Researcher: The starting design is an antibody Fv against a chemotaxis protein from Lactobacillaceae.

Target: MKKATIQTYMPVLSKVIESTEKMGEELNPSFEKLRQAIDNDAVAKMVPAEFNDIQMEFSDGTEQYQQNLAQLKKVAVPARLMGRHRNLLAAYEAYTNACAAMTASMNIDDQTIDVAAFNQAETDQETEMGRVSNNVQRIMNTVM

Starting design: VH: DVQLQESGPGLVKPSQSLSLTCTVTGYSITFVERENWIRQFPGNKLEWMGYINRDGITRYNPSLKSRISITRDTSKNQFFLQLNSVTTEDTATYYCAINLLFFAYWGQGTLVTVSA VL: DIVLTQSPTIMSVSPGEKVTLTCSASSSVFFLGMYWYQQKPGSSPKVWIYSTSNLASGVPARFSGSGSGTSYSLTISSMEAEDAASYFCLQRSSKGSTFGGGTKLELK

The two are predicted to dock like this:
């Protein structure tokens, strides 16, 4: 194992977090449209192409998060950060899984949503991103 | 640890340009996600003015877009604010701040008064 | 752009009382959730709560943050004299940031 340094680790972490933030912001308009449709009991009234496009955007977003997770798994980790990095990986994977679960709650064949699953996935995304940010801050406290 | 310090003139005449420097110590700005300028008006309202990111891309508050420029010099570990055509309404305490992941580190602030 | 509204502008609270400060957003706050800053006179703002519910290092456990969507709060379970300060909410994004107008919390 080659010696990992703060100078080689931190840029990878930074790029992953920036990518995550950017993807969340890109998906948010579609999330808002779908959330409003769910809350107004109007999913069946959405334009079918729009419903399908949202599901594809969510799927593409999950793919980006999976790529980010792979980058975090691959980066060389300084020894004193190993435990914190492992906790970050677990939180990020759980976040990614929650994003996939939200996509899976949408049924494009009949334009329906499992609302309980969607709501749980939304809650899980919020919870796990809170854990991601907490673990990232603990890493920062160690290197600062 | 990481520290930020604003510097520049404390008094600027109307219609002139305000120029400030933020000097960062304890961390290289080449690894910082965003370098921000924020100001606080009399009466304590805070306004985010804009940032420059690691790739040199800038984002500005729309209320300032035609008057503001943010730049940086990574070799000096500094970033800069220029605000053109100032009026007395631009009197404020100006802060520089950097975003590191989910956190932000701020300078001490410098009062800039715009007065004839 | 998202507008953040904090009310009231000033709140006076007796020692030991529970305090709840609110921040309302004009639309759902993105991804990172709500940030809260504490500012005492003569000092720069300090991150107090980040990502809605995470306490910054050194923040007393009597503080907590909560919320989702357009409604967020900062709670102090039992007011202490040192908690008297101005508190600002912030939403942060790659397109820019927005501060709330602030609530000045005073000791009665």
């Amino acid at each position: 194992m080659k010696k990992a340094t703060i100078q080689t680790y931190m840029p990878v972490l930074s790029k992953v977090i920036e990518s995550t933030e950017k993807m969340g912001e890109e998906l948010n308009p579609s999330f808002e449209k779908l959330r409003q449709a769910i809350d107004n009991d109007a999913v069946a009234k959405m334009v079918p192409a729009e419903f399908n496009d949202i599901q594809m955007e969510f799927s593409d977003g999950t793919e980006q998060y999976q790529q980010n997770l792979a980058q975090l798994k691959k980066v060389a980790v300084p020894a004193r950060l190993m435990g914190r990095h492992r906790n970050l990986l677990a939180a990020y994977e759980a976040y990614t899984n929650a994003c996939a679960a939200m996509t899976a709650s949408m049924n494009i064949d009949d334009q329906t949503i499992d609302v309980a699953a969607f709501n749980q996935a939304e809650t899980d995304q919020e919870t796990e991103m809170g854990r991601v940010s907490n673990n990232v801050q603990r890493i920062m406290n160690t290197v600062m | 640890d990481v520290q930020l310090q604003e510097s520049g003139p404390g008094l600027v005449k109307p219609s002139q340009s305000l120029s400030l420097t933020c000097t960062v110590t304890g961390y290289s700005i080449t690894f910082v996600e965003r370098e921000n300028w924020i100001r606080q008006f009399p009466g304590n309202k805070l306004e985010w003015m804009g940032y420059i990111n690691r790739d040199g891309i800038t984002r500005y508050n729309p209320s300032l877009k035609s008057r503001i420029s943010i730049t940086r010099d990574t070799s000096k570990n500094q970033f800069f604010l220029q605000l053109n055509s100032v009026t007395t309404e631009d009197t404020a305490t100006y802060y520089c701040a950097i975003n590191l992941l989910f956190f932000a580190y701020w300078g001490q602030g410098t009062l800039v008064t715009v007065s004839a | 752009d998202i507008v953040l509204t904090q009310s009231p502008t000033i709140m006076s609270v007796s020692p030991g009382e529970k305090v709840t400060l609110t921040c309302s957003a004009s639309s759902s706050v993105f991804f990172l959730g709500m940030y809260w800053y504490q500012q005492k006179p003569g000092s720069s703002p300090k991150v107090w709560i980040y990502s809605t519910s995470n306490l910054a290092s050194g923040v007393p456990a009597r503080f907590s943050g909560s919320g989702s969507g357009t409604s967020y709060s900062l709670t102090i379970s039992s007011m202490e004299a040192e908690d008297a300060a101005s508190y600002f909410c912030l939403q942060r994004s790659s397109k820019g940031s927005t501060f709330g107008g602030g609530t000045k919390l005073e000791l009665k």

How does it sit?

Modeller: Every structure and outcome here is inferred from computation, not measured. Numbering runs sequentially along each chain; binder residues carry VH or VL, and all others are the target's.

The Fv lies across a helical surface. In CDR-H3, VH Leu100, Leu101 and Phe102 cover a largely hydrophobic patch including target Leu13, Ile17, Val136 and Met140. Nearby, VH Arg54 forms a salt bridge with Glu18, while VH Arg34 and VL Arg92 pair with Glu21.

Researcher: Is the VH F31N plus VH R54L variant predicted to be the better binder?

Modeller: No, predicted worse. VH Asn31 trades packing against Pro11 for a hydrogen bond to Gln7. VH Leu54 loses the arginine's bonds to Ser14 and Glu18. A new salt bridge from VH Asp55 to Lys15 apparently cannot compensate.

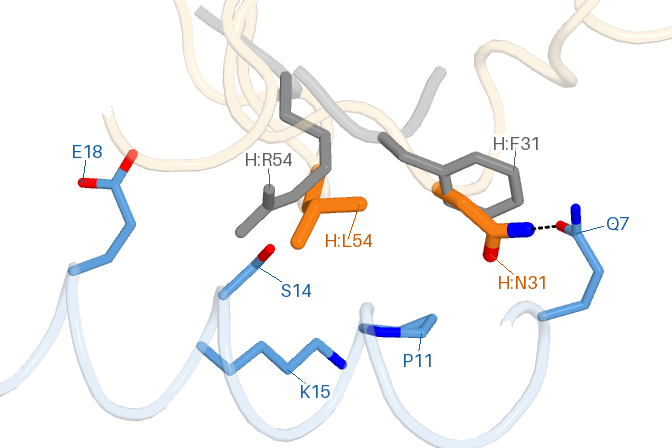
VH R54L and F31N near target Gln7, Pro11, Ser14 and Glu18, with old side chains gray, new ones orange and target residues blue. The close-ups each come from a single predicted structure, whose polar contacts are dashed; the description keeps to bonds found in a majority of the models.

Researcher: How does VH E33H with VL Y50T bind compared with the running best?

Modeller: It is predicted to bind about as well, so the starting design stays. VH His33 keeps the glutamate's contacts with Ser14 and Glu18, while the shorter VL Thr50 gives up packing against Ser133 and Gln137. The pose shifts and VH Arg54 loses its polar bonds, perhaps offset by new packing against Gln7, Pro11 and Val143.

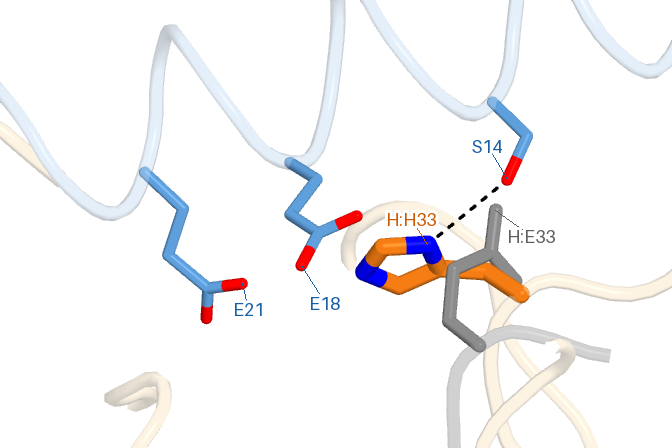
VH E33H with target Ser14, Glu18 and Glu21.

Researcher: Would VH Y105A with VL Y50Q outcompete the running best?

Modeller: No, it is expected to lose. VH Tyr105 only grazes the target, and alanine makes no lasting contact. VL Gln50 loses the tyrosine's packing against Ser133 and Gln137, and VH Phe103 also leaves Gln137. Removing both rings may leave this patch poorly covered.

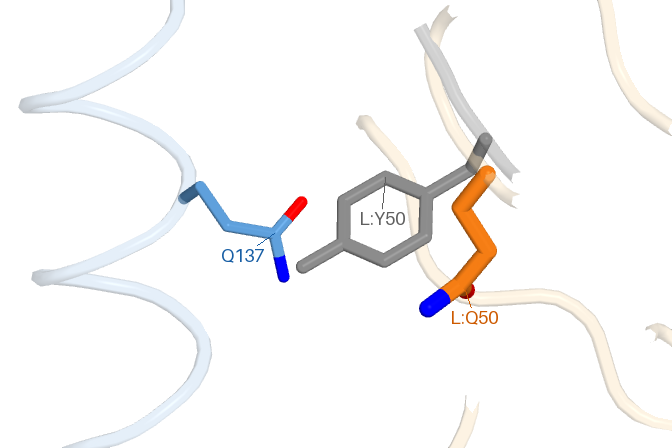
VL Y50Q beside target Gln137, with the old binder laid onto the new pose.

Researcher: Does VL V29I sacrifice binding strength?

Modeller: No, predicted strength is preserved. Neither side chain makes steady contact with the target, and the extra methylene seems tolerated. With nothing gained, valine stays.

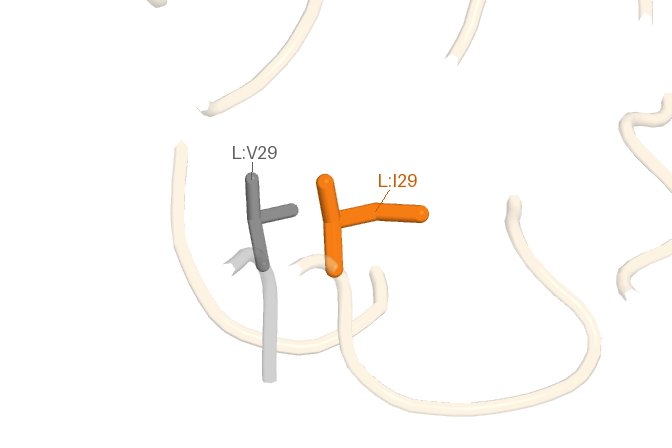
VL V29I, with no target residue near enough to draw.

Researcher: Is VH R54L alone predicted to be the better binder?

Modeller: No, predicted worse. Leucine can supply neither the hydrogen bond to Ser14 nor the salt bridge to Glu18, and VL Asn54 also loses its hydrogen bonds to Gly130 and Ser133. This isolated substitution suggests that arginine's reach and charge suit this polar spot.

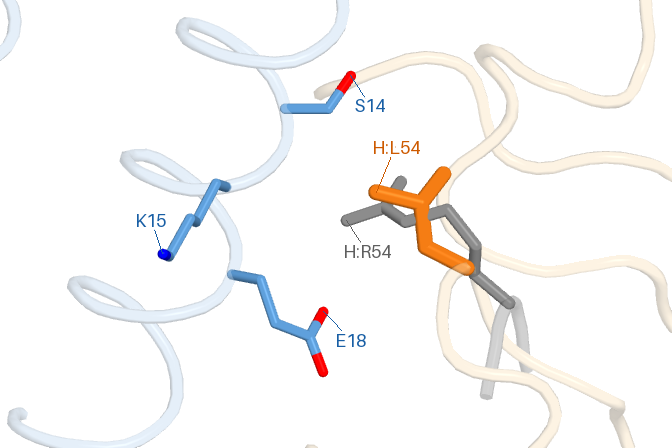
VH R54L with target Ser14, Lys15 and Glu18.

Researcher: How does VH L101F with VL F30N compare with the running best?

Modeller: It is modelled as binding more weakly. VH Phe101 keeps the leucine's contacts and adds Met10, but VL Asn30 loses the ring's packing against Asn28. VH Glu33 and VH Asp55 also end up near Glu21 and Glu18, where repulsion may contribute. Neither substitution can be blamed alone.

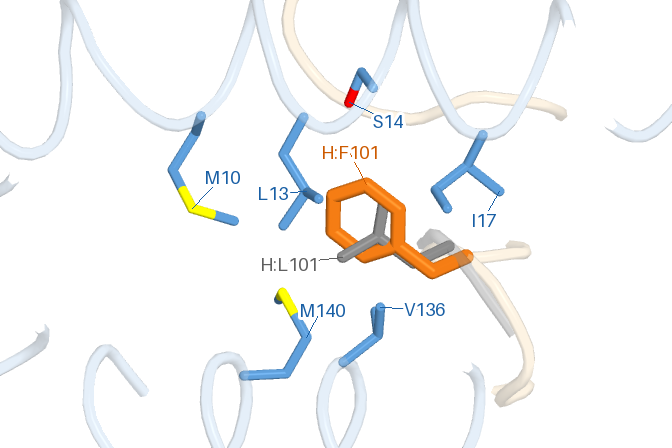
VH L101F among target Met10, Leu13, Ile17, Val136 and Met140.

Researcher: Would VH Y27R with VH R34E outcompete the running best?

Modeller: No, it is expected to lose by a wide margin. The substitutions remove a ring resting on Met144 and reverse the charge paired with Glu21. Repulsion is a plausible cause, but the variant's placement is too uncertain to read contacts from.

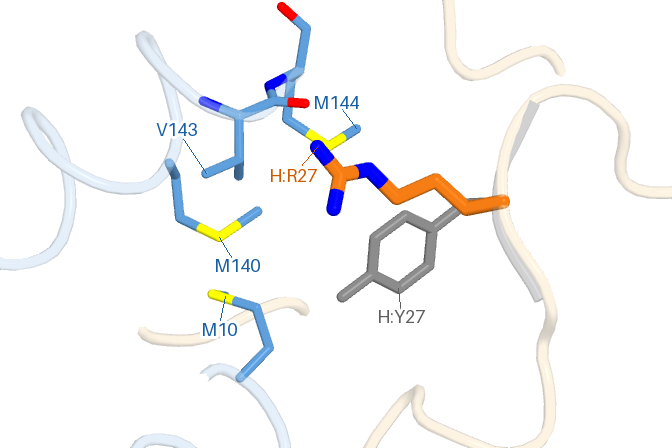
VH Y27R laid onto the earlier design's pose, near target Met10, Met140, Val143 and Met144.

Researcher: Does VL F31G sacrifice binding strength?

Modeller: No, predicted strength improves, and this becomes the running best. Glycine surrenders the ring's packing against Thr20, Glu21, Tyr95 and Met129, yet VL Phe30 now rests against Glu25 and VL Ser93 hydrogen-bonds to it. Less bulk or a freer backbone may let the surrounding loops settle better.

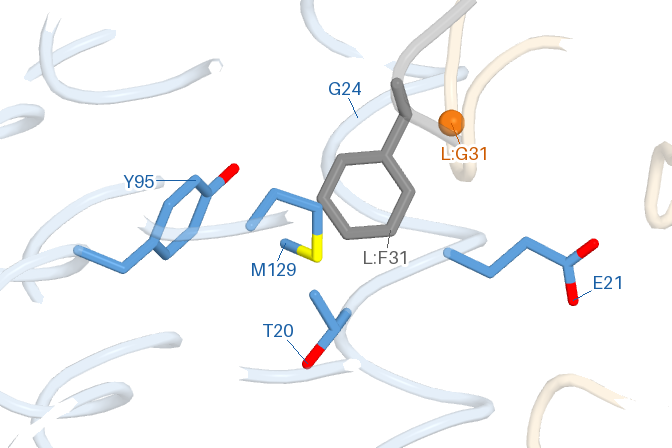
VL F31G with target Thr20, Glu21, Tyr95 and Met129.

Researcher: Is VH R54E with VH F103N predicted to be the better binder?

Modeller: No, predicted far worse. VH Glu54 puts a negative charge beside Glu18 in place of a salt bridge, and VH Asn103 only brushes Gln137, where the ring had packed. The charge reversal probably hurts, though its share is not isolated.

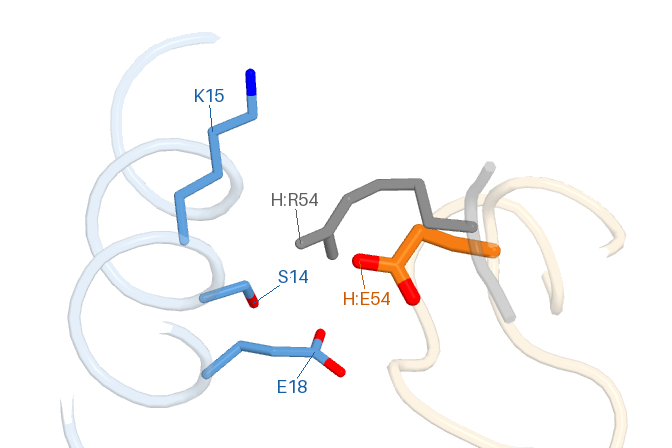
VH R54E with target Ser14, Lys15 and Glu18.

Researcher: How does VH F31N with VL G33N bind relative to the running best?

Modeller: It is predicted to bind more tightly, and both substitutions carry forward. VH Asn31 lets go of Pro11, while VL Asn33 hydrogen-bonds to Asn28 and the Gly24 backbone, where glycine offered nothing. The pose shifts, and VH Arg34 switches from Glu21 to Glu25. The new hydrogen bonds may explain the gain, but either substitution could contribute.

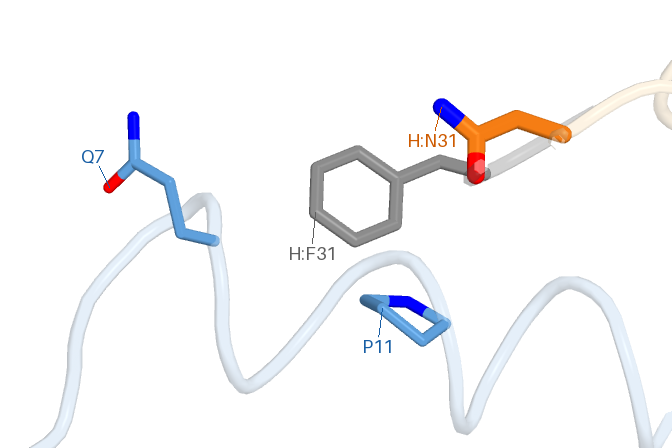
VH F31N with target Gln7 and Pro11.

Researcher: Would VL F30Y with VL Y50R outcompete the running best?

Modeller: Yes, it is predicted to, and both are kept. VL Tyr30 retains packing against target Asn28 and Phe31 and adds a hydrogen bond to Gln125, as its hydroxyl allows. VL Arg50 gives up the tyrosine's contacts with Gly130 and Ser133 and only skims Gln137, which VH Phe102 now lies against. How the credit divides is unclear.

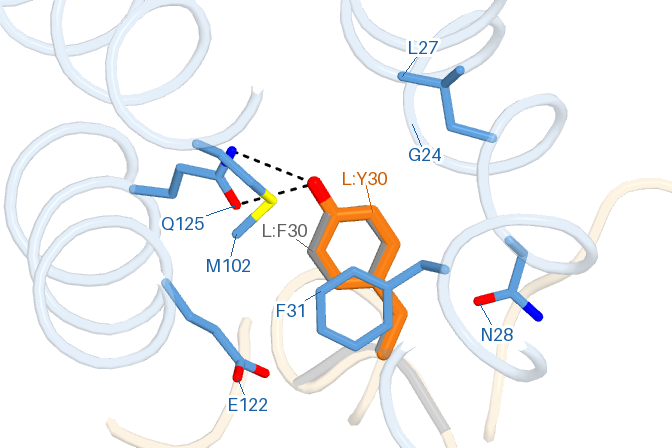
VL F30Y with target Asn28, Phe31 and Gln125.

Researcher: Does VL N33Q with VL R50Y sacrifice binding strength?

Modeller: Yes, predicted strength falls. The restored VL Tyr50 packs against Ser133 and hydrogen-bonds to Gln137, but VL Gln33 loses the bonds to Gly24 and Asn28. Glutamine carries the same amide one carbon farther out, which may spoil the fit.

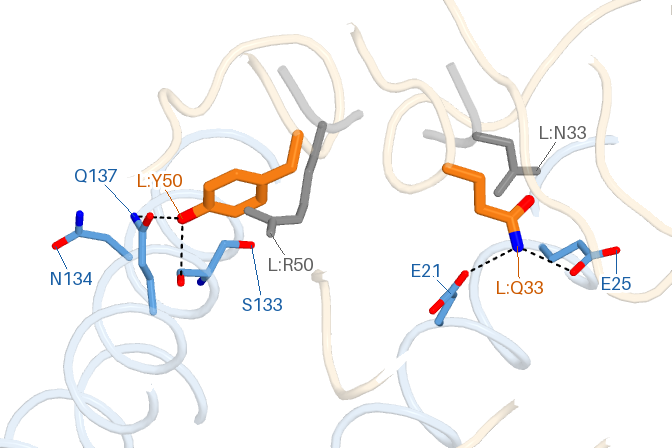
VL N33Q and R50Y near target Glu25, Ser133 and Gln137, with the old binder laid onto the new pose.

Researcher: Is VH R34P with VH F102L predicted to be the better binder?

Modeller: No, predicted much worse. VH Pro34 cannot keep the salt bridge to Glu25. VH Leu102 leaves the patch the phenylalanine covers, including Ile17, Met129, Val132 and Val136. A charge pair and extensive hydrophobic packing vanish together, and either loss could be costly.

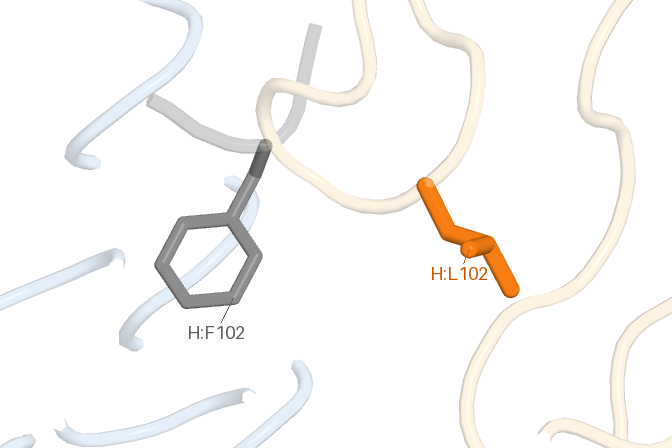
VH F102L, with the old binder laid onto the new pose and no target residue near enough to draw.

Researcher: How does VL S28L with VL R92S compare with the running best?

Modeller: Its computed binding is far weaker. VL Leu28 lies against Arg35 and Gln36, as serine does. VL Ser92 hydrogen-bonds to Glu25 but loses the salt bridges to Glu21 and Glu25, and VL Asn33 and VL Gln91 each lose a hydrogen bond. The missing positive charge is the likelier cause, though untested alone.

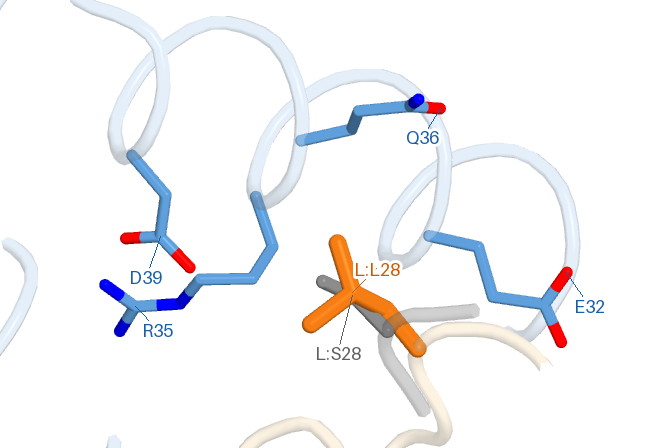
VL S28L with target Glu32, Arg35, Gln36 and Asp39.

Researcher: Would VL S28D with VL N54K outcompete the running best?

Modeller: No, it is expected to lose heavily. VL Asp28 leaves Arg35 and Gln36 and sits near Glu32, which probably repels it. VL Lys54 exchanges contacts with Glu126 and Gly130 for a hydrogen bond to Asn134. The pose shifts, and VH Arg34 loses its salt bridge.

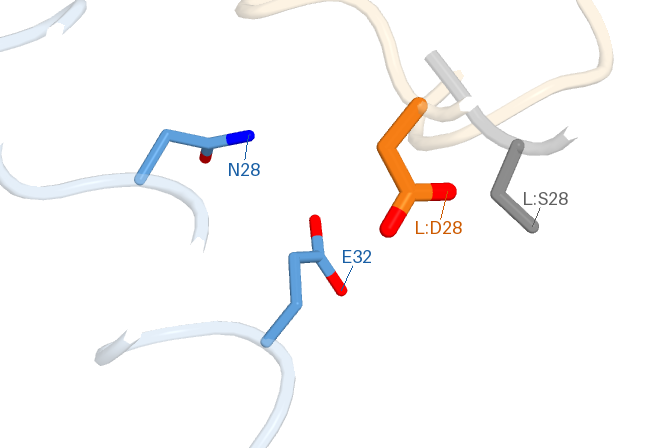
VL S28D near target Asn28 and Glu32, with the old binder laid onto the new pose.

Researcher: Does VL V29Y sacrifice binding strength?

Modeller: Yes, predicted strength drops sharply. Valine only grazes target Phe31 and Glu32, and tyrosine only grazes Asn28, so direct contacts explain little. However, the pose shifts, parting VH Arg34 from Glu25 and VH Phe102 from Met129. Since isoleucine is tolerated in the starting design, the much larger ring may be reshaping CDR-L1.

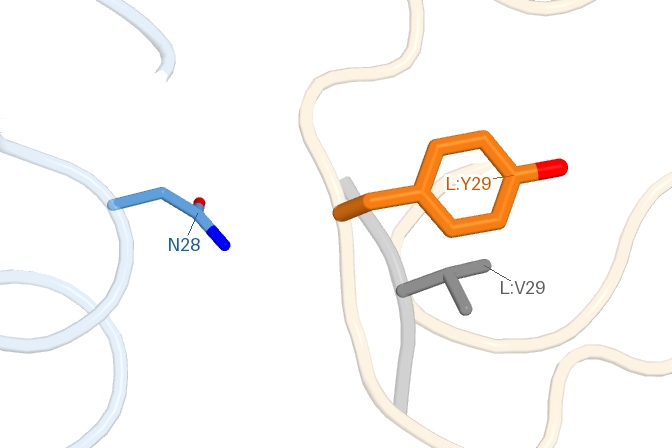
VL V29Y near target Asn28, with the old binder laid onto the new pose.

Researcher: Which design is best overall?

Modeller: The one carrying VH F31N with VL F30Y, F31G, G33N and Y50R. It is predicted to bind far better than the start, with a confidently modelled interface.

Final design: VH: DVQLQESGPGLVKPSQSLSLTCTVTGYSITNVERENWIRQFPGNKLEWMGYINRDGITRYNPSLKSRISITRDTSKNQFFLQLNSVTTEDTATYYCAINLLFFAYWGQGTLVTVSA VL: DIVLTQSPTIMSVSPGEKVTLTCSASSSVYGLNMYWYQQKPGSSPKVWIRSTSNLASGVPARFSGSGSGTSYSLTISSMEAEDAASYFCLQRSSKGSTFGGGTKLELK

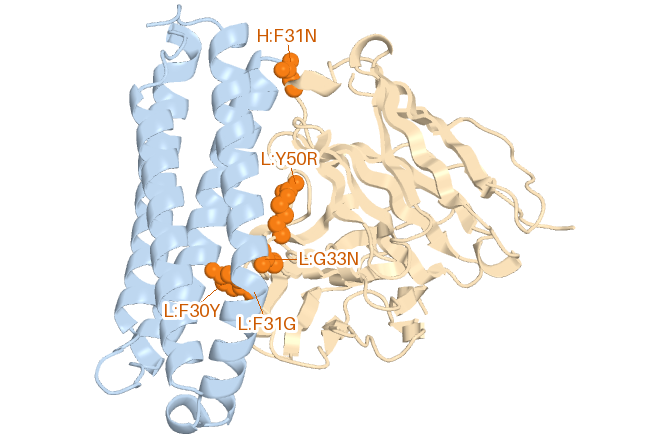
The final complex, with the target pale blue, the binder pale orange and side chains that differ from the start as orange spheres.

Researcher: What does this target want from a binder?

Modeller: The predictions favor hydrophobic CDR-H3 side chains, leucines at VH 100 and 101 and phenylalanines at VH 102 and 103, over the patch around Ile17, Val136 and Met140. They favor arginines at VH 34, VH 54 and VL 92 facing the acidic stripe of Glu18, Glu21 and Glu25, though only VH 54 is tested alone.

In CDR-L1, they favor a compact aliphatic residue at VL 29 and glycine at VL 31. Paired substitutions also support tyrosine at VL 30 and asparagine at VL 33, for hydrogen bonds to Gln125, Gly24 and Asn28.

They disfavor adding acidic side chains beside the target's glutamates, removing those arginines, shrinking the CDR-H3 rings and placing a bulky ring at VL 29 or VL 31.